# Working through a minibinder for a bacterial P-II protein

The target is a bacterial nitrogen regulator of the P-II family, and the binder is a 79-residue miniprotein. Every structure and every effect on binding described here comes from computation, not experiment.

Target sequence: MKLLVFILNKEEHLEEILEAFLELNIKGATILDSVGMGSILARDIPIFAGFKNLLQGSRTANKTILTVLPDRLVESAVKAVEQIVGSLEDPGNGLMFVLDIEKVFGLSKAF

Starting design: REILEVERDGDVLIVATAERFREGDDVWLHIEITVELASDDPEALKAARERGRRLGRRLRAEAREQGFKVESFVSLRVV

Predicted starting complex, target first:
């Protein structure tokens, strides 16, 4: 089993990503509200309030998607996300990483 | 891989394939739907993906009726 973590910058893609996961028979995900360091620094520096247009690459909120999936589905899930948000090598499309899970408890046998 | 269905509509070609595998007591189908199109226009890509999803929903339903466990993936290919 793997843990897939995707930090989604463009919230408008969330529903389509979850639908793609359902098609892959990935039966659950936890979605967290999150903020990046850049958006926190922009809010904590009032003298830059008038320069918000110069910080246009900074995101004020994002979503973090956590899902547990079989190893065989990882490549398909990555491809599905990239088809929706664009290449993850491009700035602003998000960040994804995949971790090995040593042990999992409370997972229903869905497959 | 076995070909389940081929659909051509103008410059759009849709091919559905399946691979059968066993996991525990279940027999699974991994259905892959490849949608080829000549345009990289964002609206064309969105429409092509939705067409692939509609086919995927039907094929998953048919596979489940036949007693398979099932998963599917839609892949776009710009030619």
């Amino acid at each position: 089993m793997k843990l897939l973590v995707f930090i989604l910058n463009k919230e408008e893609h969330l529903e389509e990503i979850l639908e793609a996961f359902l098609e892959l028979n990935i039966k659950g995900a936890t979605i967290l509200d999150s903020v990046g360091m850049g958006s926190i620094l922009a809010r904590d520096i009032p003298i830059f309030a008038g320069f918000k247009n110069l910080l246009q690459g900074s995101r004020t909120a994002n979503k973090t998607i956590l899902t547990v999936l079989p190893d065989r589905l990882v490549e398909s899930a990555v491809k599905a996300v990239e088809q929706i948000v664009g290449s993850l090598e491009d700035p602003g499309n998000g960040l994804m990483f995949v971790l090995d899970i040593e042990k999992v408890f409370g997972l229903s046998k869905a497959f | 891989r076995e070909i389940l269905e081929v659909e051509r509509d103008g410059d759009v070609l849709i091919v559905a394939t399946a691979e059968r595998f066993r996991e525990g007591d279940d027999v699974w189908l991994h259905i892959e739907i490849t949608v080829e199109l000549a345009s990289d226009d964002p609206e064309a890509l969105k429409a092509a993906r939705e067409r692939g999803r509609r086919l995927g929903r039907r094929l998953r339903a048919e596979a489940r009726e036949q007693g398979f466990k099932v998963e599917s993936f839609v892949s776009l290919r710009v030619v």

The binder meets a mostly helical patch of the target. Along its fourth strand, Ser72 hydrogen-bonds backbone to backbone with target Glu23, while the backbones of Val74 and Leu76 bond to target Gln83. Binder Phe73 rests against target Leu24, Ser76, Lys79 and Ala80.

From the binder's first helix, Arg49 forms a salt bridge with target Glu16, and Arg53 pairs with target Glu19 and Glu23. Binder Phe21, Glu23 and Glu71 gather around target Arg72. Mutations always refer to the binder, and the starting design is the first running best.

## Arg53Phe and Glu71His

What happens when rings replace two charged interface residues?

Prediction: The variant ranks lower. It cannot be placed reliably, so its contacts are unknown. Phenylalanine cannot reproduce Arg53's salt bridges, and histidine lacks the negative charge that pairs Glu71 with target Arg72. Either loss could matter.

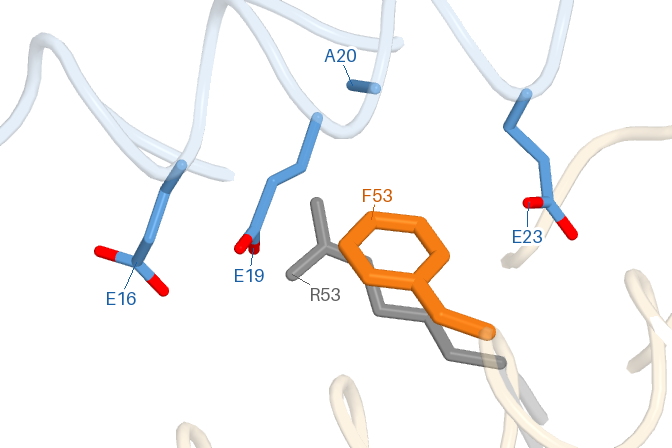
Arg53Phe near target Glu16, Glu19, Ala20 and Glu23, with the old side chain gray, the new one orange and target residues blue. Each close-up shows one of several predicted models, with close polar atoms joined by dashes; the text follows the consensus of the predictions, so the two can differ.

## Phe21Tyr and Phe73Ile

How do conservative changes to two contacting phenylalanines fare?

Prediction: The ranking is essentially unchanged, and the running best stays. The pose is uncertain, but tyrosine keeps a ring for target Arg72 and isoleucine keeps position 73 hydrophobic, which may explain the tolerance.

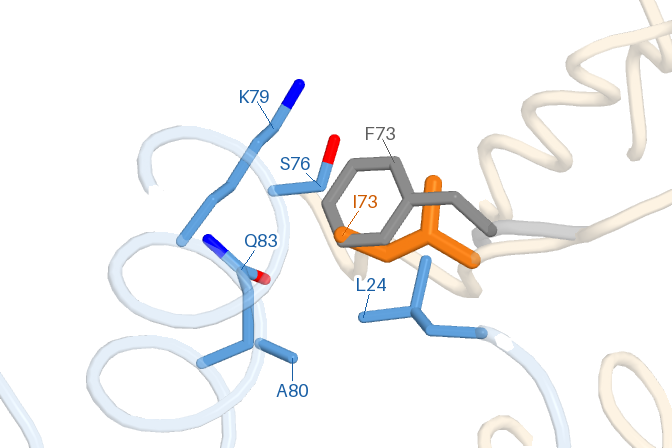
Phe73Ile beside target Leu24, Ser76, Lys79, Ala80 and Gln83.

## Val70Ala, Val74Tyr and Ser75Ala

What follows from changing side-chain sizes along the fourth strand?

Prediction: Computed affinity falls, and no dependable pose emerges. Val70 and Ser75 only graze target Asn25 and Gln83, respectively, and Val74 bonds through its backbone, so the old contacts suggest no clear cause.

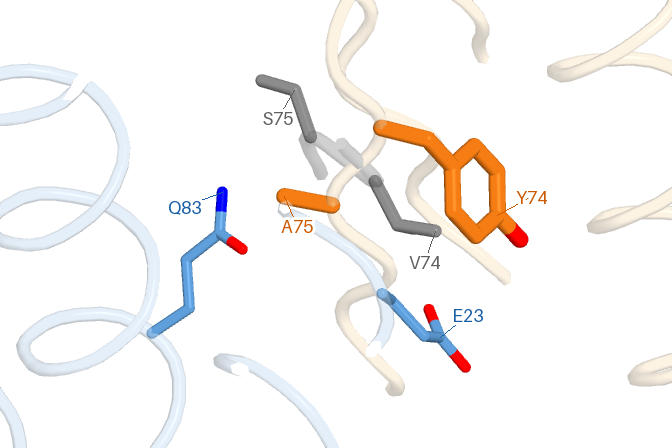
Val74Tyr and Ser75Ala with target Glu23 and Gln83.

## Asp26Met and Arg53Tyr

Can tyrosine stand in at helix position 53, alongside a methionine in the third strand?

Prediction: Modelled binding is weaker, with the placement in doubt. Asp26 has no lasting target contact, making Arg53 the likelier cause. Tyrosine can donate a hydrogen bond but offers the target's glutamates no positive charge.

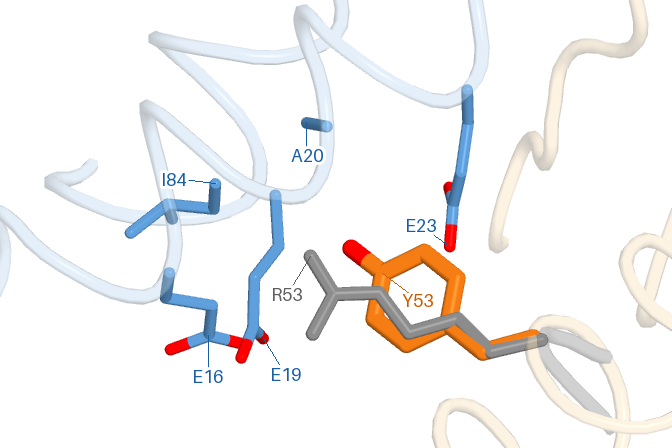
Arg53Tyr, overlaid on the earlier design's pose, near target Glu16, Glu19, Ala20, Glu23 and Ile84.

## Glu50Gln, Phe68Tyr and Ser75Asn

What do three modest polar changes in helix, loop and strand do?

Prediction: Computed affinity rises sharply, and this variant becomes the running best. Gln50 now brushes target Glu16, Asn75 grazes target Gln83 as serine did, and loop position 68 stays clear of the target. Binder Leu76 also settles against Gln83. Removing a negative charge near the target's glutamates may help, though no mutation is tested alone.

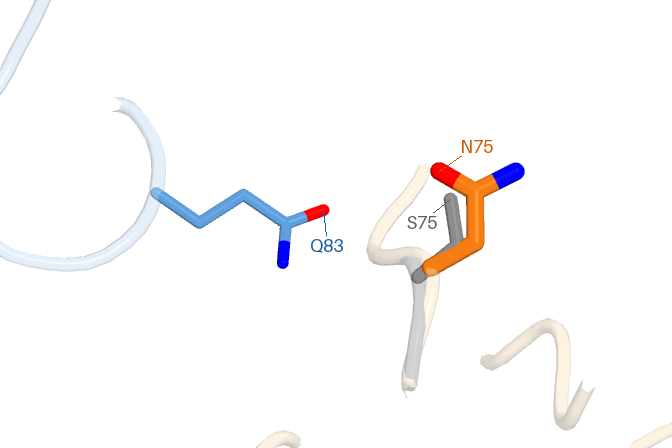
Ser75Asn beside target Gln83.

## Ala18Gly and Val70Ala

What is the effect of trimming two strand residues?

Prediction: This variant ranks lower. Position 18 stays off the target and position 70 still skims target Asn25, so the contacts do not explain it. Glycine may destabilize the binder's second strand.

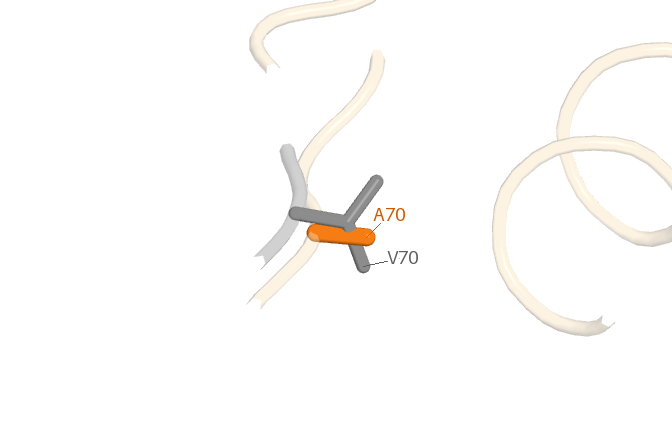
Val70Ala, with no target residue near enough to draw.

## Val27Asp and Glu36Ala

Do two third-strand positions without steady target contacts matter?

Prediction: Expected affinity falls, although neither new residue engages the target. The cause may lie within the binder, since aspartate suits a strand less well than valine.

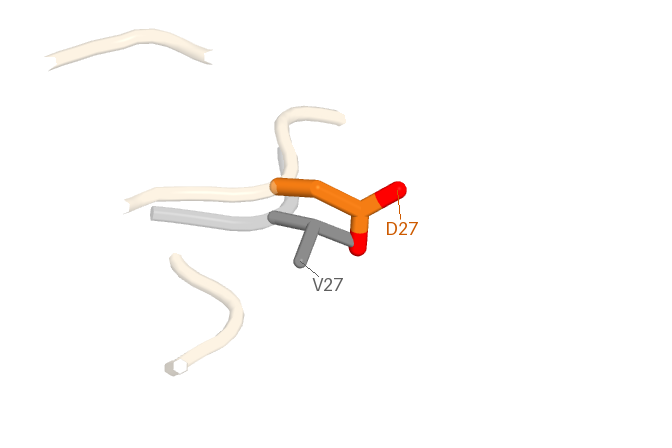
Val27Asp, with no target residue within drawing range.

## Glu23Trp, Val70Asp and Val74Gln

How does a large ring facing target Arg72 fare, together with two polar strand substitutions?

Prediction: Modelled binding is much weaker. Binder Trp23 lies against Arg72, but the salt bridge from this position is gone, plausibly a costly trade. Asp70 gains a backbone hydrogen bond to target Asn25, and Gln74 keeps the one to target Gln83. Binder Leu76 no longer rests against Gln83.

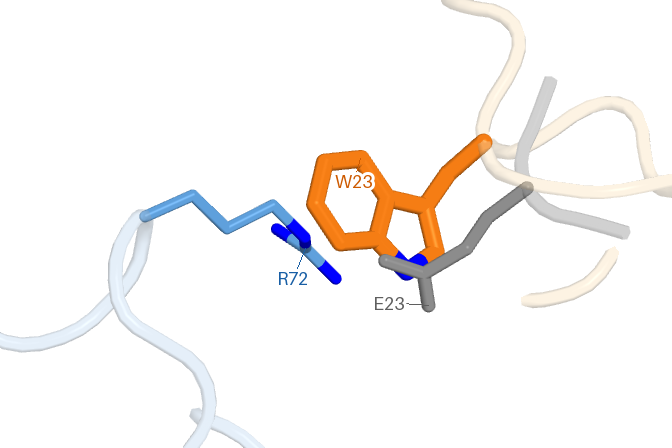
Glu23Trp beside target Arg72.

## Phe21Leu, Arg49Gln and Phe73Asn

What if three large interface residues become smaller?

Prediction: The variant ranks far lower, and its position on the target is unresolved. Leucine removes the ring beside target Arg72, glutamine cannot form a salt bridge with target Glu16, and asparagine puts a polar group where phenylalanine covered target Ala80. Any of these could contribute.

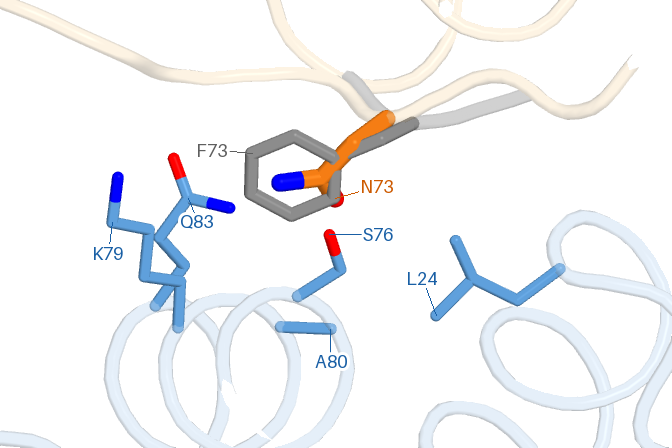
Phe73Asn near target Leu24, Ser76, Lys79, Ala80 and Gln83.

## Leu45Lys and Val70Ala

What does a lysine in the first helix do when paired with alanine at 70?

Prediction: Computed affinity rises, and both mutations join the running best. Lys45, like leucine, makes no steady target contact, and Ala70 still grazes target Asn25. Binder Arg53 gains a salt bridge with target Glu16, while Leu76 loses its packing against target Gln83. Added positive charge may suit the acidic patch. Val70Ala also appears in lower-ranking variants, so its own contribution is unclear.

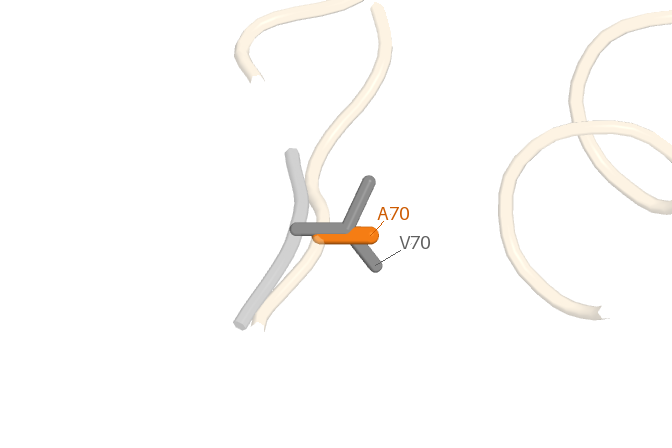
Val70Ala, shown without target residues because none is close enough.

## Glu23Phe, Trp28Glu and Asn75Leu

How does the interface respond when two polar residues turn hydrophobic and a tryptophan turns acidic?

Prediction: Modelled binding is far weaker, with no trustworthy pose. Binder position 23 again loses the charge that pairs with target Arg72. The mutations also remove the ring lying against target Asn25 and the amide near target Lys79 and Gln83, so the cause cannot be separated.

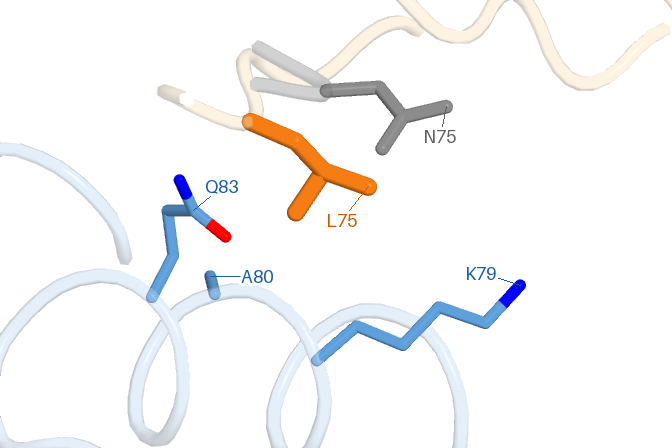
Asn75Leu near target Lys79, Ala80 and Gln83.

## Glu71Gly, Phe73Leu and Leu76Phe

What happens when bulk shifts toward the end of the fourth strand?

Prediction: Expected affinity falls steeply. Gly71 loses the salt bridge to target Arg72 and only grazes target Leu24. Leu73 keeps target Ser76, Lys79 and Ala80 but gives up Leu24. Phe76 adds packing against target Gln83, and binder Asn75 gains a hydrogen bond to it. Glycine is a likely liability, removing a charge pair and loosening the strand.

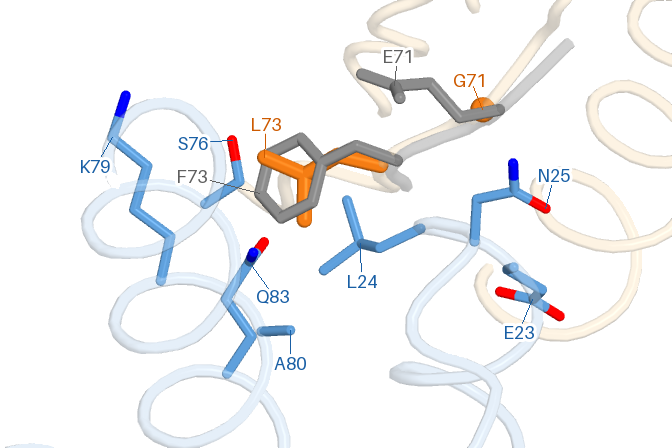
Phe73Leu and Glu71Gly with target Glu23, Leu24, Asn25, Ser76, Lys79, Ala80 and Gln83.

## Arg49Tyr, Glu71Ile and Leu76Phe

Can larger nonpolar surfaces substitute for charge pairs?

Prediction: The variant ranks much lower. Tyr49 still lies against target Gln83 and Ile84 but loses the Glu16 salt bridge and the bond to Gln83's backbone. Ile71 contacts target Leu24 and Asn25 without pairing with Arg72, and Phe76 keeps its backbone bond. Packing apparently fails to repay the lost polar contacts.

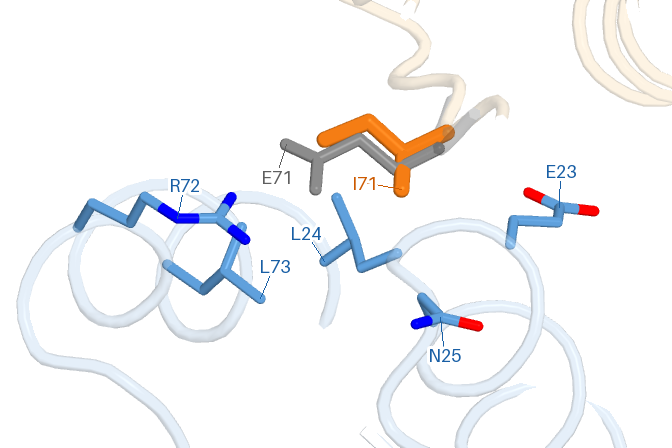
Glu71Ile near target Glu23, Leu24, Asn25, Arg72 and Leu73.

## Phe21Tyr, Arg49Trp and Arg60Gln

Can neutral hydrogen-bond donors replace two helix arginines, with tyrosine at 21?

Prediction: Computed binding is much weaker. Tyr21 retains contact with target Arg72, and Gln60 bonds to the backbone of target Glu23. Trp49 hydrogen-bonds to target Glu16 but loses the salt bridge and the bond to target Gln83's backbone. Although binder Arg57 now pairs with target Glu23, the helix's reduced positive charge probably hurts.

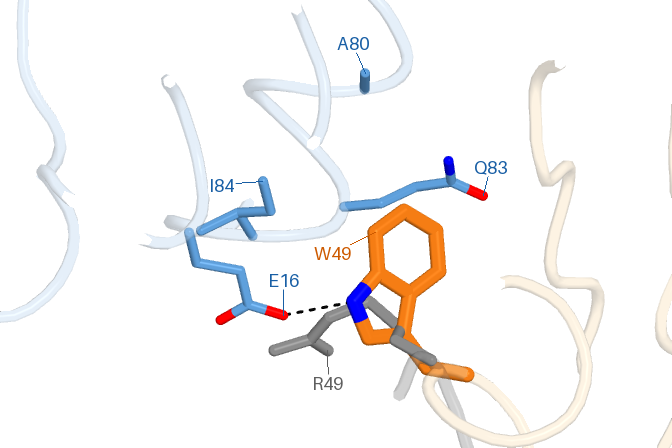
Arg49Trp beside target Glu16, Ala80, Gln83 and Ile84.

## Ile33Leu, Ala44Arg and Phe73Leu

What does leucine at 73 do alongside mutations in the third strand and first helix?

Prediction: Modelled affinity rises, making this the running best. Positions 33 and 44 stay off the target. Leu73 again contacts target Ser76, Lys79 and Ala80 but not Leu24. Binder Asn75 gains a hydrogen bond to target Gln83, while Val74 loses its own and Arg49 leaves target Ile84. Leucine is evidently tolerated here, though the gain might come from Arg44's charge or from internal packing.

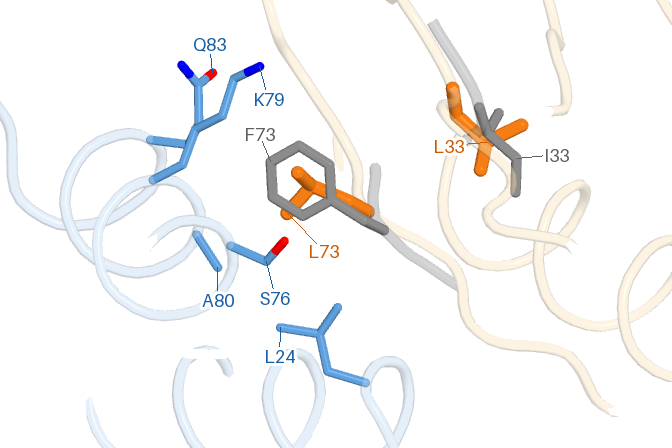
Phe73Leu and Ile33Leu with target Leu24, Ser76, Lys79, Ala80 and Gln83.

## Phe21Glu, Gln50His and Glu71Lys

What if the charges around target Arg72 are rearranged and helix position 50 becomes histidine?

Prediction: Expected affinity falls sharply. Lys71 keeps contact with target Leu24 but puts a positive charge near Arg72, probably turning attraction into repulsion. Glu21 loses the ring's contact with Arg72 without forming a salt bridge, and His50 loses glutamine's hydrogen bond to target Glu19.

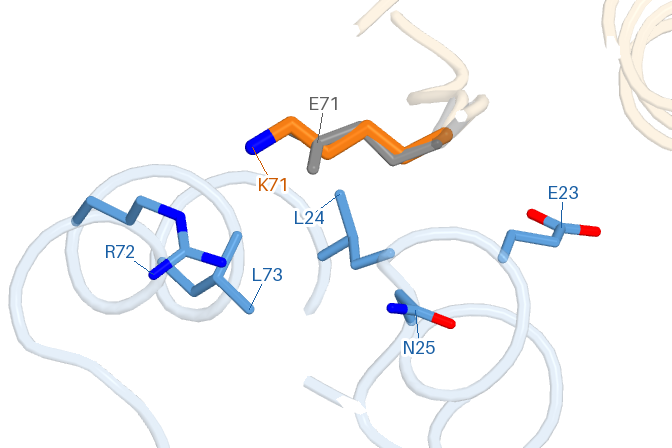
Glu71Lys near target Glu23, Leu24, Asn25, Arg72 and Leu73.

## The resulting design

The best design overall carries Ile33Leu, Ala44Arg, Leu45Lys, Glu50Gln, Phe68Tyr, Val70Ala, Phe73Leu and Ser75Asn. It ranks far higher than the start, and its interface is modelled with confidence.

Final sequence: REILEVERDGDVLIVATAERFREGDDVWLHIELTVELASDDPERKKAARQRGRRLGRRLRAEAREQGYKAESLVNLRVV

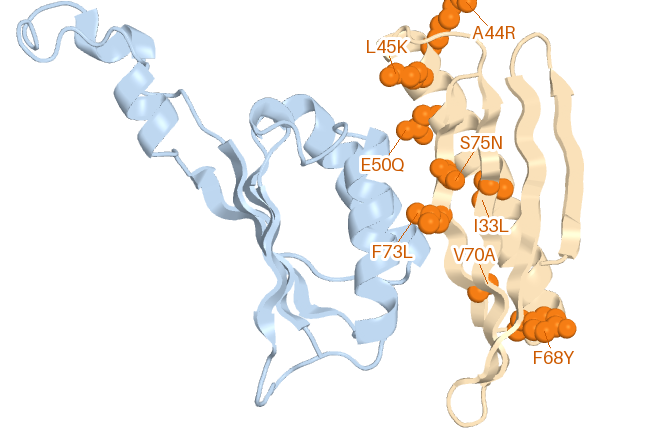
The whole final complex, with the target pale blue, the binder pale orange and side chains that differ from the start as orange spheres.

## What this target wants

Because the mutations come in groups, preferences at single positions are inferences. The predictions favor a positively charged binder helix facing target Glu16, Glu19 and Glu23, with arginines at 49 and 53 and a neutral amide at 50. Around target Arg72, they favor glutamates at binder positions 23 and 71 and an aromatic ring at 21.

Along the fourth strand, the favored design keeps backbone hydrogen bonds from positions 70, 72 and 76 to target Asn25, Glu23 and Gln83, respectively. A hydrophobic side chain at 73, whether leucine or phenylalanine, covers target Ser76, Lys79 and Ala80. Asn75 bonds to target Gln83, and binder Glu32 pairs with target Lys79.

The predictions argue against trading salt bridges for rings or nonpolar bulk, placing positive charge beside target Arg72, and introducing glycine or aspartate into the binder's strands.